Side-chain replacements in an antibody Fv against a MoaD/ThiS family protein

The target is a MoaD/ThiS family protein from Tissierellia, possibly one domain of it; this family is known for small, ubiquitin-like sulfur carriers. The site spans strands, loops and short helical stretches, mostly in its C-terminal half.

Target sequence: MIKTKVRFASYLQEITGAWEEAWQISDGSNIYELIDKLIACYGKKLEDAIYGEDGEQRPGLRILLNGRDIRFLDDEKLVLSNGDIVLILPVLAGG

Starting Fv: VH: EVKLEESGGGLVQPGGSMKLSCAASGFTLSDFVMDWVRQSPEKGLEWVAEISTENENYAIHYAESVKGRFTVSRDDSKSSVYLQMNSLRAEDTGIYYCSGDDGDYWGQGTLVTVSA VL: QVVLTQSPGIMSASPGEKVTITCSASSSVKDMYWFQQKPGTSPKLWIYSTSILVSGVPARFRGSGSGTSYSLTISRMEAEDAATYYCQQKSNNPFTFGGGTKLEIK

Co-folded model of the target and the binder:
């Protein structure tokens, strides 16, 4: 098991009730497996906030792993480690 | 709205020093790895330096061309990133951009001219 | 360090013309990134992961390629597409940019 922190910004905190929470996940899990667990916990409101109808991440959303945008990380770098910080945030007004 | 605003550029003689600042607003700077990128007509776009987040122990990397002469730093409480440039050379002339979100956020740039 | 060579360095195209800009890498990279820059402005991320358009980028743009050979294509040139385009690789440190392709409208 690895232990990560997940942070929620802006209106996502209204869905989750928290700005930060600890999550445990199996060794070798990647960030998308963590997101699946978050959606299982928080339901369709979180799913709709992250994904569009096509199943793709909304363009007005950022998912950061240790401050780096996951859109630009190779698959091997999406595997989570102990102490990782995952941040899910919307792009502010104008985006 | 996301904004990055660079300042501190100007004219400087070879061998001189200059400190650039980048003020961030519309997002939480401490959440992001931040970069400096410069642009000149002769060399185009060139990555200069990177500074990571607190949970990465503020790890810093430099382009070989500036290593030992430039120092990048951040002050997350002031939502700012800095670039201290020493021993400046003519080839350091260019527009210096502060960049975040791995190249999705850019400031307007500040011009640094190194000329006798 | 991976050297990116863009071709052509400068070109002109008439409205409606197909445009292709190439980016050759000195060694294999996993994908390519493209930036658009207009005079007096900072670069804008335009295409990432070789082929994915940034939100708001017109559908006439296409990115493609693999290994050492990548391209940006505009199916039908529009006046607003006149700009300088830069490729970038993020596979090997240091991250490097191509020298740019200046695209002008006739």
């Amino acid at each position: 098991m690895i232990k990560t922190k997940v942070r929620f910004a802006s209106y996502l905190q209204e869905i989750t009730g928290a700005w930060e929470e600890a999550w445990q996940i199996s060794d070798g899990s990647n960030i998308y497996e963590l997101i699946d667990k978050l959606i299982a916990c928080y339901g369709k409101k979180l799913e709709d906030a992250i994904y569009g109808e096509d199943g793709e991440q909304r363009p007005g959303l950022r998912i950061l792993l240790n401050g780096r945008d996951i859109r630009f990380l190779d698959d091997e770098k999406l595997v989570l480690s102990n102490g990782d910080i995952v941040l899910i945030l919307p792009v502010l007004a104008g985006g | 709205e996301v904004k990055l605003e660079e300042s501190g550029g100007g004219l400087v003689q070879p061998g001189g020093s200059m400190k650039l600042s980048c003020a961030a607003s519309g997002f939480t700077l401490s959440d992001f790895v931040m970069d400096w990128v410069r642009q000149s007509p002769e060399k185009g776009l060139e990555w200069v330096a990177e500074i990571s987040t607190e949970n990465e122990n503020y790890a810093i990397h430099y382009a070989e061309s500036v290593k030992g002469r430039f120092t990048v730093s951040r002050d997350d409480s002031k939502s700012s990133v800095y670039l201290q440039m020493n021993s400046l050379r003519a080839e350091d002339t260019g527009i210096y951009y502060c960049s975040g979100d791995d190249g999705d956020y850019w400031g307007q740039g500040t011009l640094v001219t190194v000329s006798a | 360090q991976v050297v990116l060579t863009q071709s052509p360095g400068i070109m002109s195209a008439s409205p409606g013309e197909k445009v292709t800009i190439t980016c050759s890498a000195s060694s294999s990279v996993k994908d390519m990134y493209w930036f658009q820059q207009k005079p007096g402005t900072s670069p804008k991320l335009w295409i990432y992961s070789t082929s994915i358009l940034v939100s708001g980028v017109p559908a006439r743009f296409r990115g493609s390629g693999s290994g050492t050979s990548y391209s940006l294509t505009i199916s039908r040139m529009e006046a607003e597409d006149a700009a300088t385009y830069y490729c970038q690789q993020k596979s090997n440190n240091p991250f490097t940019f191509g020298g740019g392709t200046k695209l002008e409208i006739k």

All structures and binding effects here come from computational prediction, not measurement. Numbering is sequential along each chain, and residues without a heavy-chain or light-chain label belong to the target. Each trial modifies the template, the best design so far, and is compared with it.

1. Heavy-chain Asn55Leu/light-chain Ser55Phe replaces an asparagine that hydrogen-bonds to Asn66 and touches Ile85, and a serine resting on Pro59. The pair ranks worse. Both new side chains keep those neighbors, but leucine cannot make the hydrogen bond, a plausible cost. Arg68 also trades heavy-chain Asp102 for heavy-chain Glu56 as a salt-bridge partner, so the cause is not isolated.

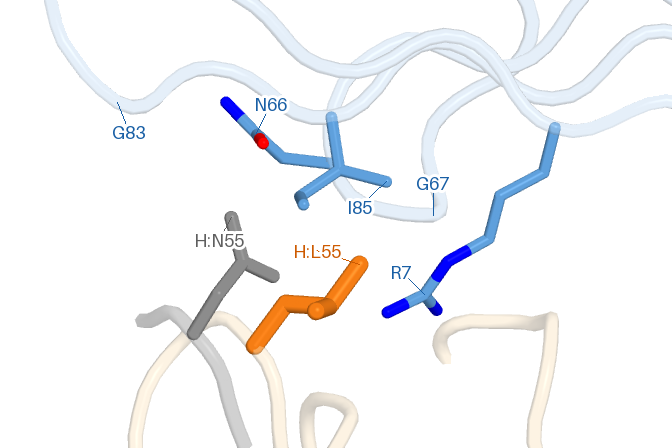
Heavy-chain Asn55Leu near Asn66, Gly83 and Ile85, with the old side chain gray, the new one orange and target residues blue. Only one of the repeated predictions is pictured each time, with dashes for its possible hydrogen bonds; the text follows the consensus of the predictions, so the two can differ.

2. Heavy-chain Glu56Tyr changes a CDR-H2 residue lying against Asn66. Computed binding goes down sharply. The tyrosine keeps that contact and even hydrogen-bonds to Asn66, so the contacts do not explain the loss.

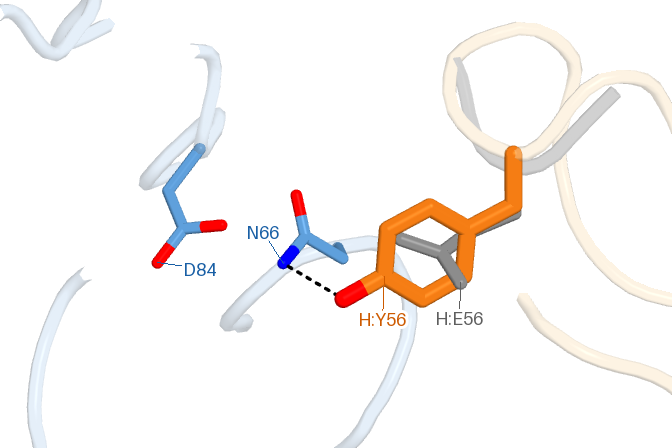
Heavy-chain Glu56Tyr with Asn66 and Asp84.

3. Heavy-chain Phe32Asn exchanges the CDR-H1 ring that sits on Leu64 for a small amide. The calculation strongly disfavors it, and no reliable binding geometry emerges. The leucine probably needs a sizeable nonpolar partner to shield it from water.

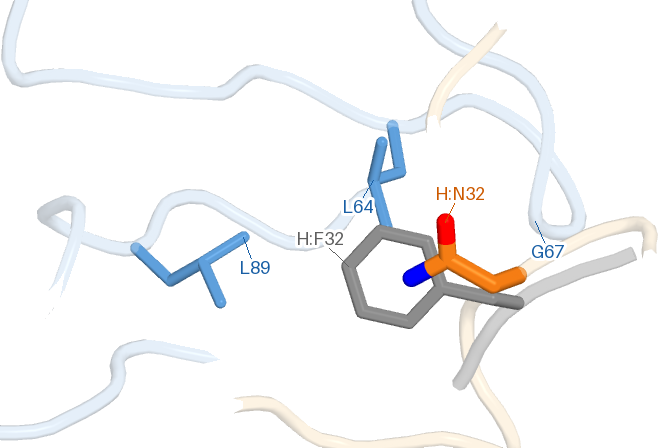
Heavy-chain Phe32Asn, overlaid on the template's pose, with Leu64, Gly67 and Leu89.

4. Heavy-chain Phe27Tyr adds a hydroxyl to a CDR-H1 residue with no persistent target contact. It is predicted to be deleterious. The tyrosine makes no lasting contact either, so any effect is presumably indirect, perhaps through the loop's own packing.

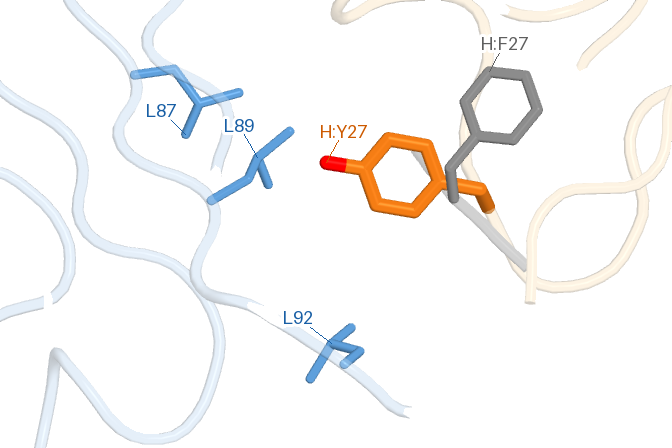
Heavy-chain Phe27Tyr with Leu87, Leu89 and Leu92.

5. Light-chain Tyr48Thr/Ser55Ile alters a framework tyrosine lying against Arg71 and Phe72, and the serine on Pro59. The variant ranks far worse and cannot be placed with confidence. Losing a broad aromatic surface is a reasonable explanation, although the isoleucine may contribute.

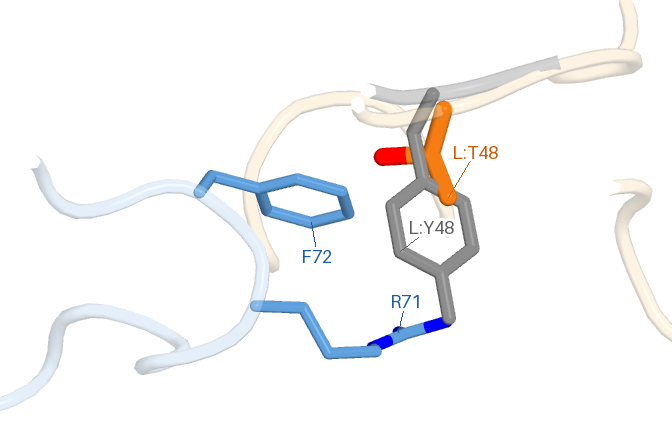
Light-chain Tyr48Thr, overlaid on the template's pose, with Arg71 and Phe72.

6. Light-chain Tyr33Thr shortens a CDR-L1 residue that also touches Phe72. The calculation favors it, and it becomes the template. Threonine has no stable target contact, so no new interaction accounts for the gain. The tyrosine may have crowded Phe72, which has several other partners.

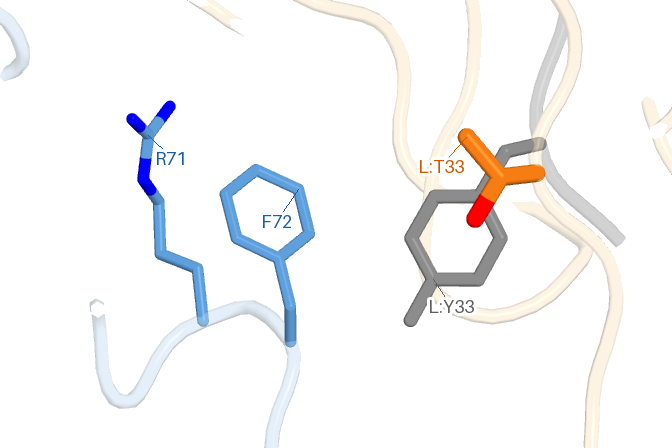
Light-chain Tyr33Thr with Arg71 and Phe72.

7. Heavy-chain Thr53Val swaps a hydroxyl for a methyl where CDR-H2 grazes Asn66 and Gly67. It is predicted to be neutral and is not kept. Valine settles against Asn66, heavy-chain Asn55 gains a hydrogen bond to the Gly83 backbone, and heavy-chain Asp101 shifts from Arg62 and Asp69 toward Arg68. These changes apparently balance.

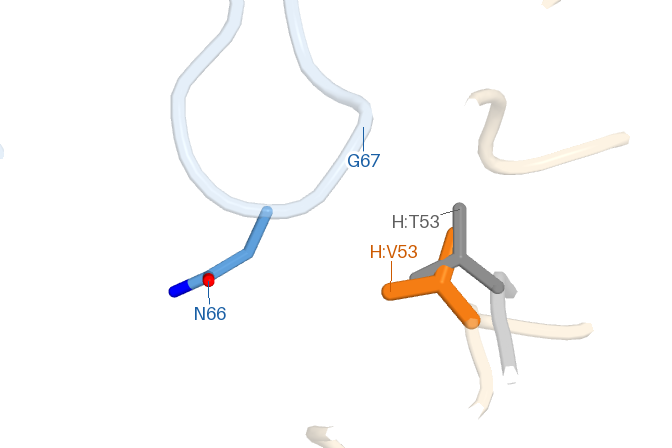
Heavy-chain Thr53Val with Asn66 and Gly67.

8. Heavy-chain Asp101Leu/light-chain Met32Ile replaces a CDR-H3 aspartate that forms salt bridges with Arg62 and Arg71, while sitting near the like-charged Asp69, and a methionine with no regular target contact. Computed binding goes down. Leucine touches Arg62 and Leu64, isoleucine stays off the target, and heavy-chain Asp31 pairs with Arg7. Nonpolar contact probably fails to repay the lost charge pairing, though the light-chain replacement could matter too.

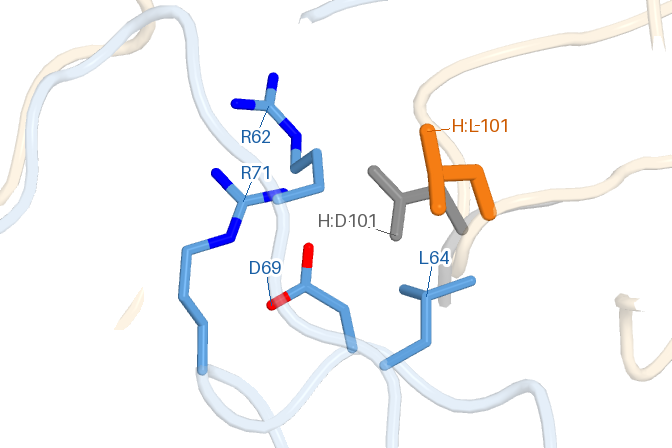
Heavy-chain Asp101Leu with Arg62, Leu64, Asp69 and Arg71.

9. Heavy-chain Phe32Asp/Val33Thr changes the ring on Leu64 and the adjacent valine, which contacts Gly67 and Arg68 and shares a backbone hydrogen bond with Gly67. The pair is predicted to be strongly deleterious, leaving the binding mode uncertain. As in trial 3, a small polar group opposite Leu64 may be enough to explain it; the threonine's share is unknown.

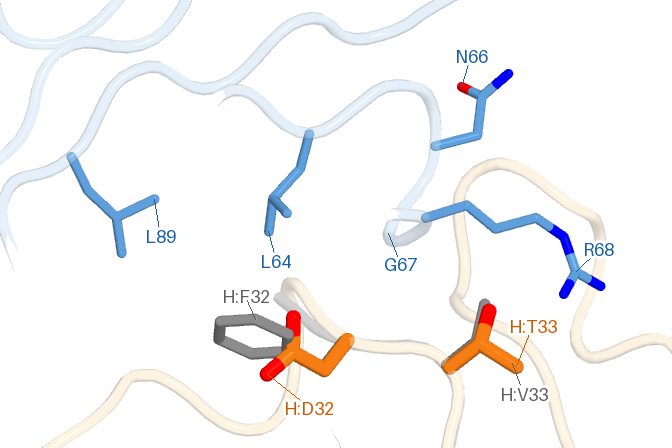
Heavy-chain Phe32Asp/Val33Thr, overlaid on the template's pose, with Leu64, Gly67 and Arg68.

10. Heavy-chain Asp101Leu/Asp104Leu replaces the CDR-H3 aspartates paired with Arg62 and Arg71. This ranks far worse. The first leucine reaches Leu64, the second only brushes Arg62, and light-chain Leu45 loses Phe72. The drop exceeds that in trial 8, suggesting that the arginines need at least some negative charge from this loop.

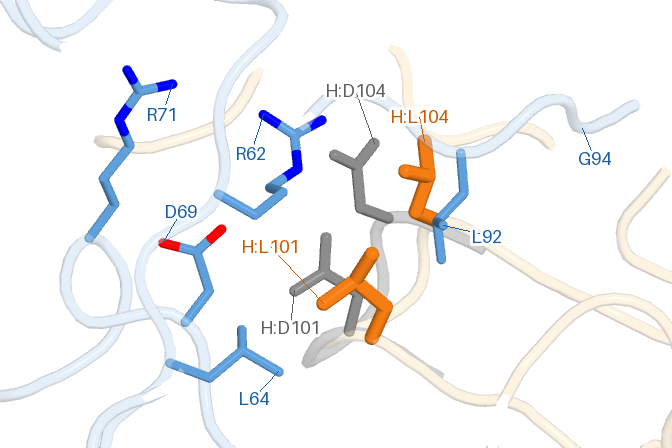
Heavy-chain Asp101Leu/Asp104Leu with Arg62, Leu64, Asp69 and Arg71.

11. Heavy-chain Tyr105Ser removes a CDR-H3 ring in marginal contact with Arg62 and Val91. The calculation disfavors it. Serine holds no contact with the target; the ring may supply useful peripheral surface or support its own loop.

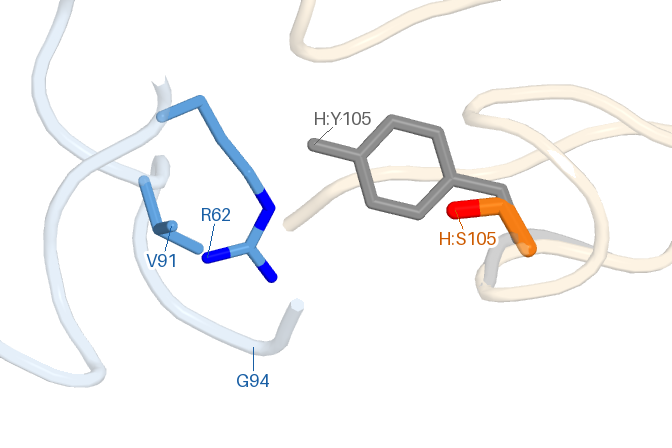
Heavy-chain Tyr105Ser with Arg62, Val91 and Gly94.

12. Heavy-chain Asp104Leu/light-chain Lys90Tyr changes an aspartate bridging to Arg62 and Arg71, and a CDR-L3 lysine just within reach of Phe72. Computed binding falls steeply, and no dependable complex is obtained. Losing the carboxylate would fit trial 10, but a ring added near Phe72 could also interfere.

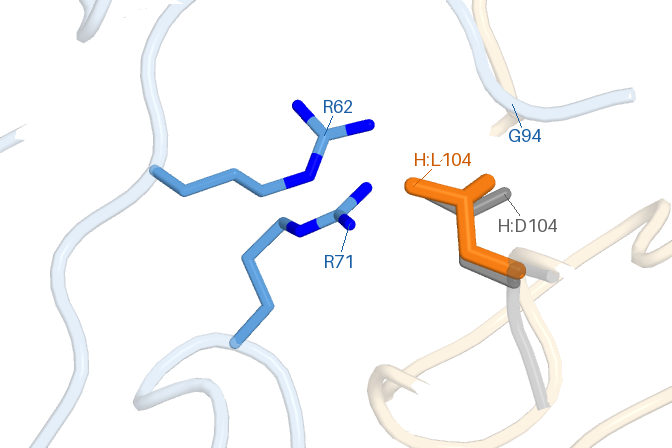
Heavy-chain Asp104Leu, overlaid on the template's pose, with Arg62, Arg71 and Gly94.

13. Heavy-chain Val33Glu puts an acid in place of the valine against Gly67 and Arg68. It is strongly disfavored by the calculation. The backbone hydrogen bond survives and the glutamate forms a salt bridge with Arg68, but heavy-chain Glu50 loses its own, and the packing against Gly67 disappears. The replacement seems merely to exchange one charge partner for another while giving up a close nonpolar fit.

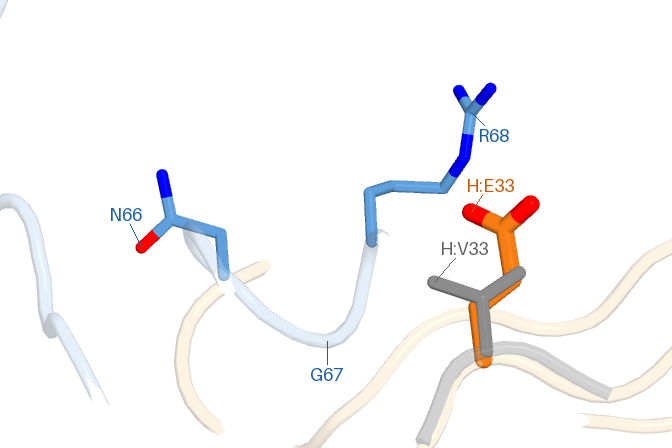
Heavy-chain Val33Glu with Asn66, Gly67 and Arg68.

14. Heavy-chain Thr53Val/Asp102Pro combines the replacement from trial 7, beside Asn66 and Gly67, with a change to an aspartate that hydrogen-bonds to the Asp69 backbone and touches Phe72. The pair ranks better and becomes the template. Valine again meets Asn66, and proline lies against Asp69 and Phe72. Heavy-chain Asp101 moves from Arg62 to Arg68, heavy-chain Asn55 bonds to the Gly83 backbone, and heavy-chain Val2 reaches Leu92. Since the valine alone was neutral, proline is the likelier contributor, perhaps by stiffening CDR-H3 and removing a negative charge near Asp69.

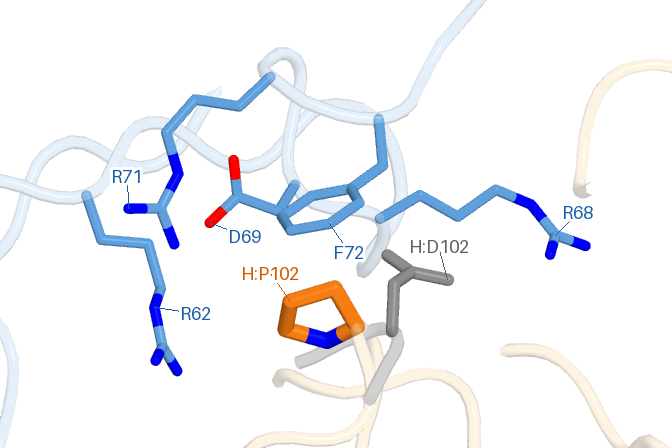
Heavy-chain Asp102Pro with Arg68, Asp69, Arg71 and Phe72.

15. Heavy-chain Pro102Asp/Asp104Leu replaces the proline on Asp69 and Phe72, and the aspartate now paired with Arg62. The predicted effect is strongly deleterious. The restored aspartate bonds to Arg68 and the Asp69 backbone, and heavy-chain Asp101 returns to Arg62, while leucine only skims Arg62 and Val91. Every variant with this leucine has ranked far worse, which points to the lost carboxylate, although it is never tested alone and losing proline may add to the cost.

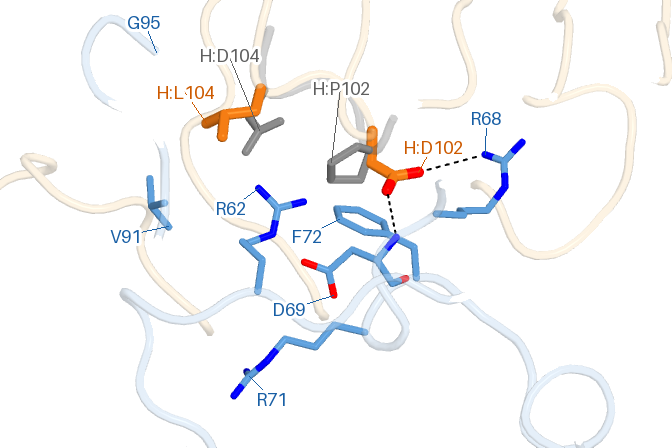
Heavy-chain Pro102Asp/Asp104Leu with Arg62, Arg68, Asp69 and Phe72.

16. Heavy-chain Glu56Trp/Tyr105Trp enlarges the glutamate against Asn66 and the tyrosine, which in this template hydrogen-bonds to the Leu92 backbone. Computed binding drops heavily, with no trustworthy orientation for the Fv. Together with trial 2, this suggests that heavy-chain position 56 tolerates large rings poorly or needs its charge, but losing the tyrosine hydroxyl could also count.

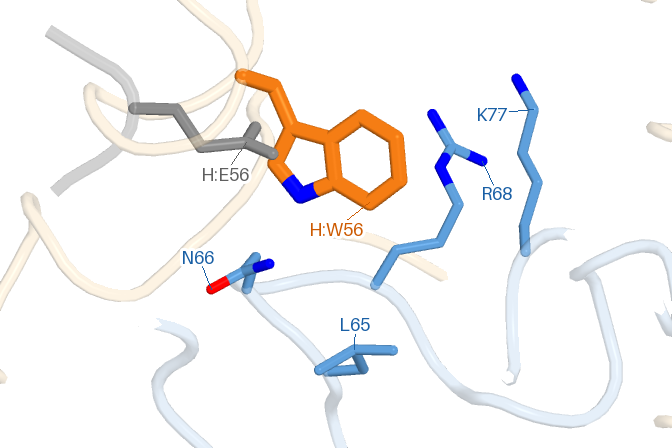
Heavy-chain Glu56Trp, overlaid on the template's pose, with Leu65, Asn66, Arg68 and Lys77.

17. Light-chain Thr33Tyr restores the starting residue where threonine now grazes Phe72. It ranks far worse. The ring regains its contact with Phe72, while heavy-chain Tyr105 loses its bond to the Leu92 backbone. This agrees with trial 6 and suggests that bulk here shifts how the whole Fv sits.

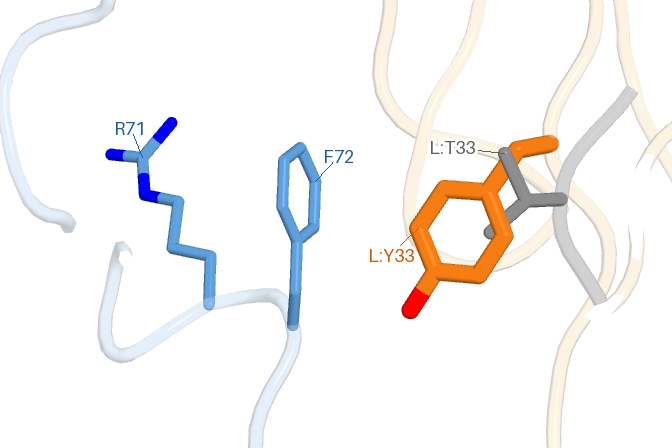
Light-chain Thr33Tyr with Arg71 and Phe72.

18. Light-chain Asp31Lys reverses the charge of a CDR-L1 residue that has no consistent contact in the template, but lay near Asp74 in the starting design. It is predicted to be beneficial and is kept. Lysine lies along Leu73 and hydrogen-bonds to its backbone. Light-chain Lys30 gives up that backbone and trades Asp75 for Glu76, light-chain Lys90 gains a backbone hydrogen bond with Lys77, and light-chain Ser49 loses its bond to Arg71. A long, positive side chain probably suits the acidic stretch from Asp74 to Glu76, even without a salt bridge of its own.

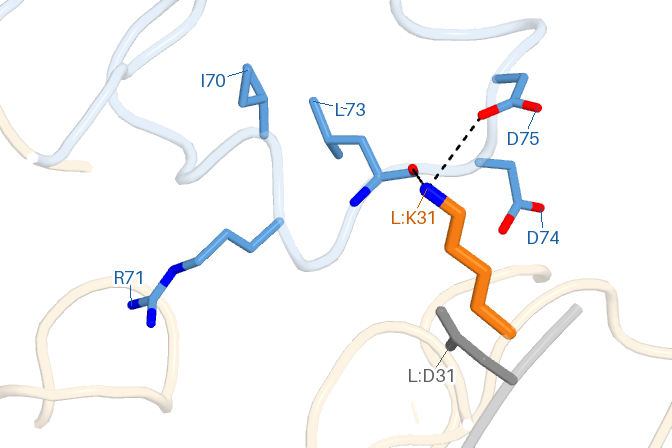
Light-chain Asp31Lys with Arg71, Leu73, Asp74 and Asp75.

The best design carries heavy-chain Thr53Val/Asp102Pro and light-chain Asp31Lys/Tyr33Thr. It ranks far better than the start, and its interface is predicted with confidence.

Final Fv: VH: EVKLEESGGGLVQPGGSMKLSCAASGFTLSDFVMDWVRQSPEKGLEWVAEISVENENYAIHYAESVKGRFTVSRDDSKSSVYLQMNSLRAEDTGIYYCSGDPGDYWGQGTLVTVSA VL: QVVLTQSPGIMSASPGEKVTITCSASSSVKKMTWFQQKPGTSPKLWIYSTSILVSGVPARFRGSGSGTSYSLTISRMEAEDAATYYCQQKSNNPFTFGGGTKLEIK

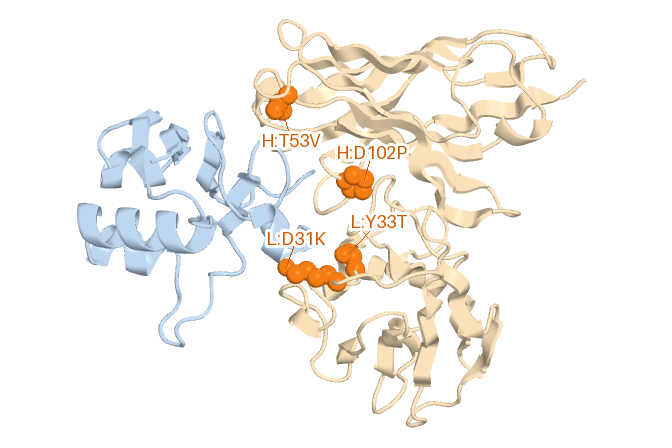
The final complex, with the target pale blue, the Fv pale orange and side chains that differ from the start as orange spheres.

The predictions favor a binder that matches charge patch by patch. On the basic side, heavy-chain Asp104 pairs with Arg62 and heavy-chain Glu50 with Arg68, with heavy-chain Asp101 alongside. On the acidic side, light-chain Lys30 and Lys31 meet the stretch from Leu73 to Glu76. Nonpolar contact comes from heavy-chain Phe32 on Leu64, heavy-chain Val33 against Gly67 and Arg68, and light-chain Leu45 and Tyr48 on Phe72. Around Asn66, the favored design keeps the amide of heavy-chain Asn55 and the acid of heavy-chain Glu56. It also retains heavy-chain Phe27 and Tyr105, and the heavy-chain N terminus lies along the target's tail.

Near Phe72, the predictions favor compact residues: threonine at light-chain 33 and probably proline at heavy-chain 102, although neither is a firm contact in the final model. They argue against small polar residues opposite Leu64, leucines in place of the CDR-H3 aspartates, a competing acid at heavy-chain 33, and large rings at heavy-chain 56 or light-chain 33, even where these add a contact.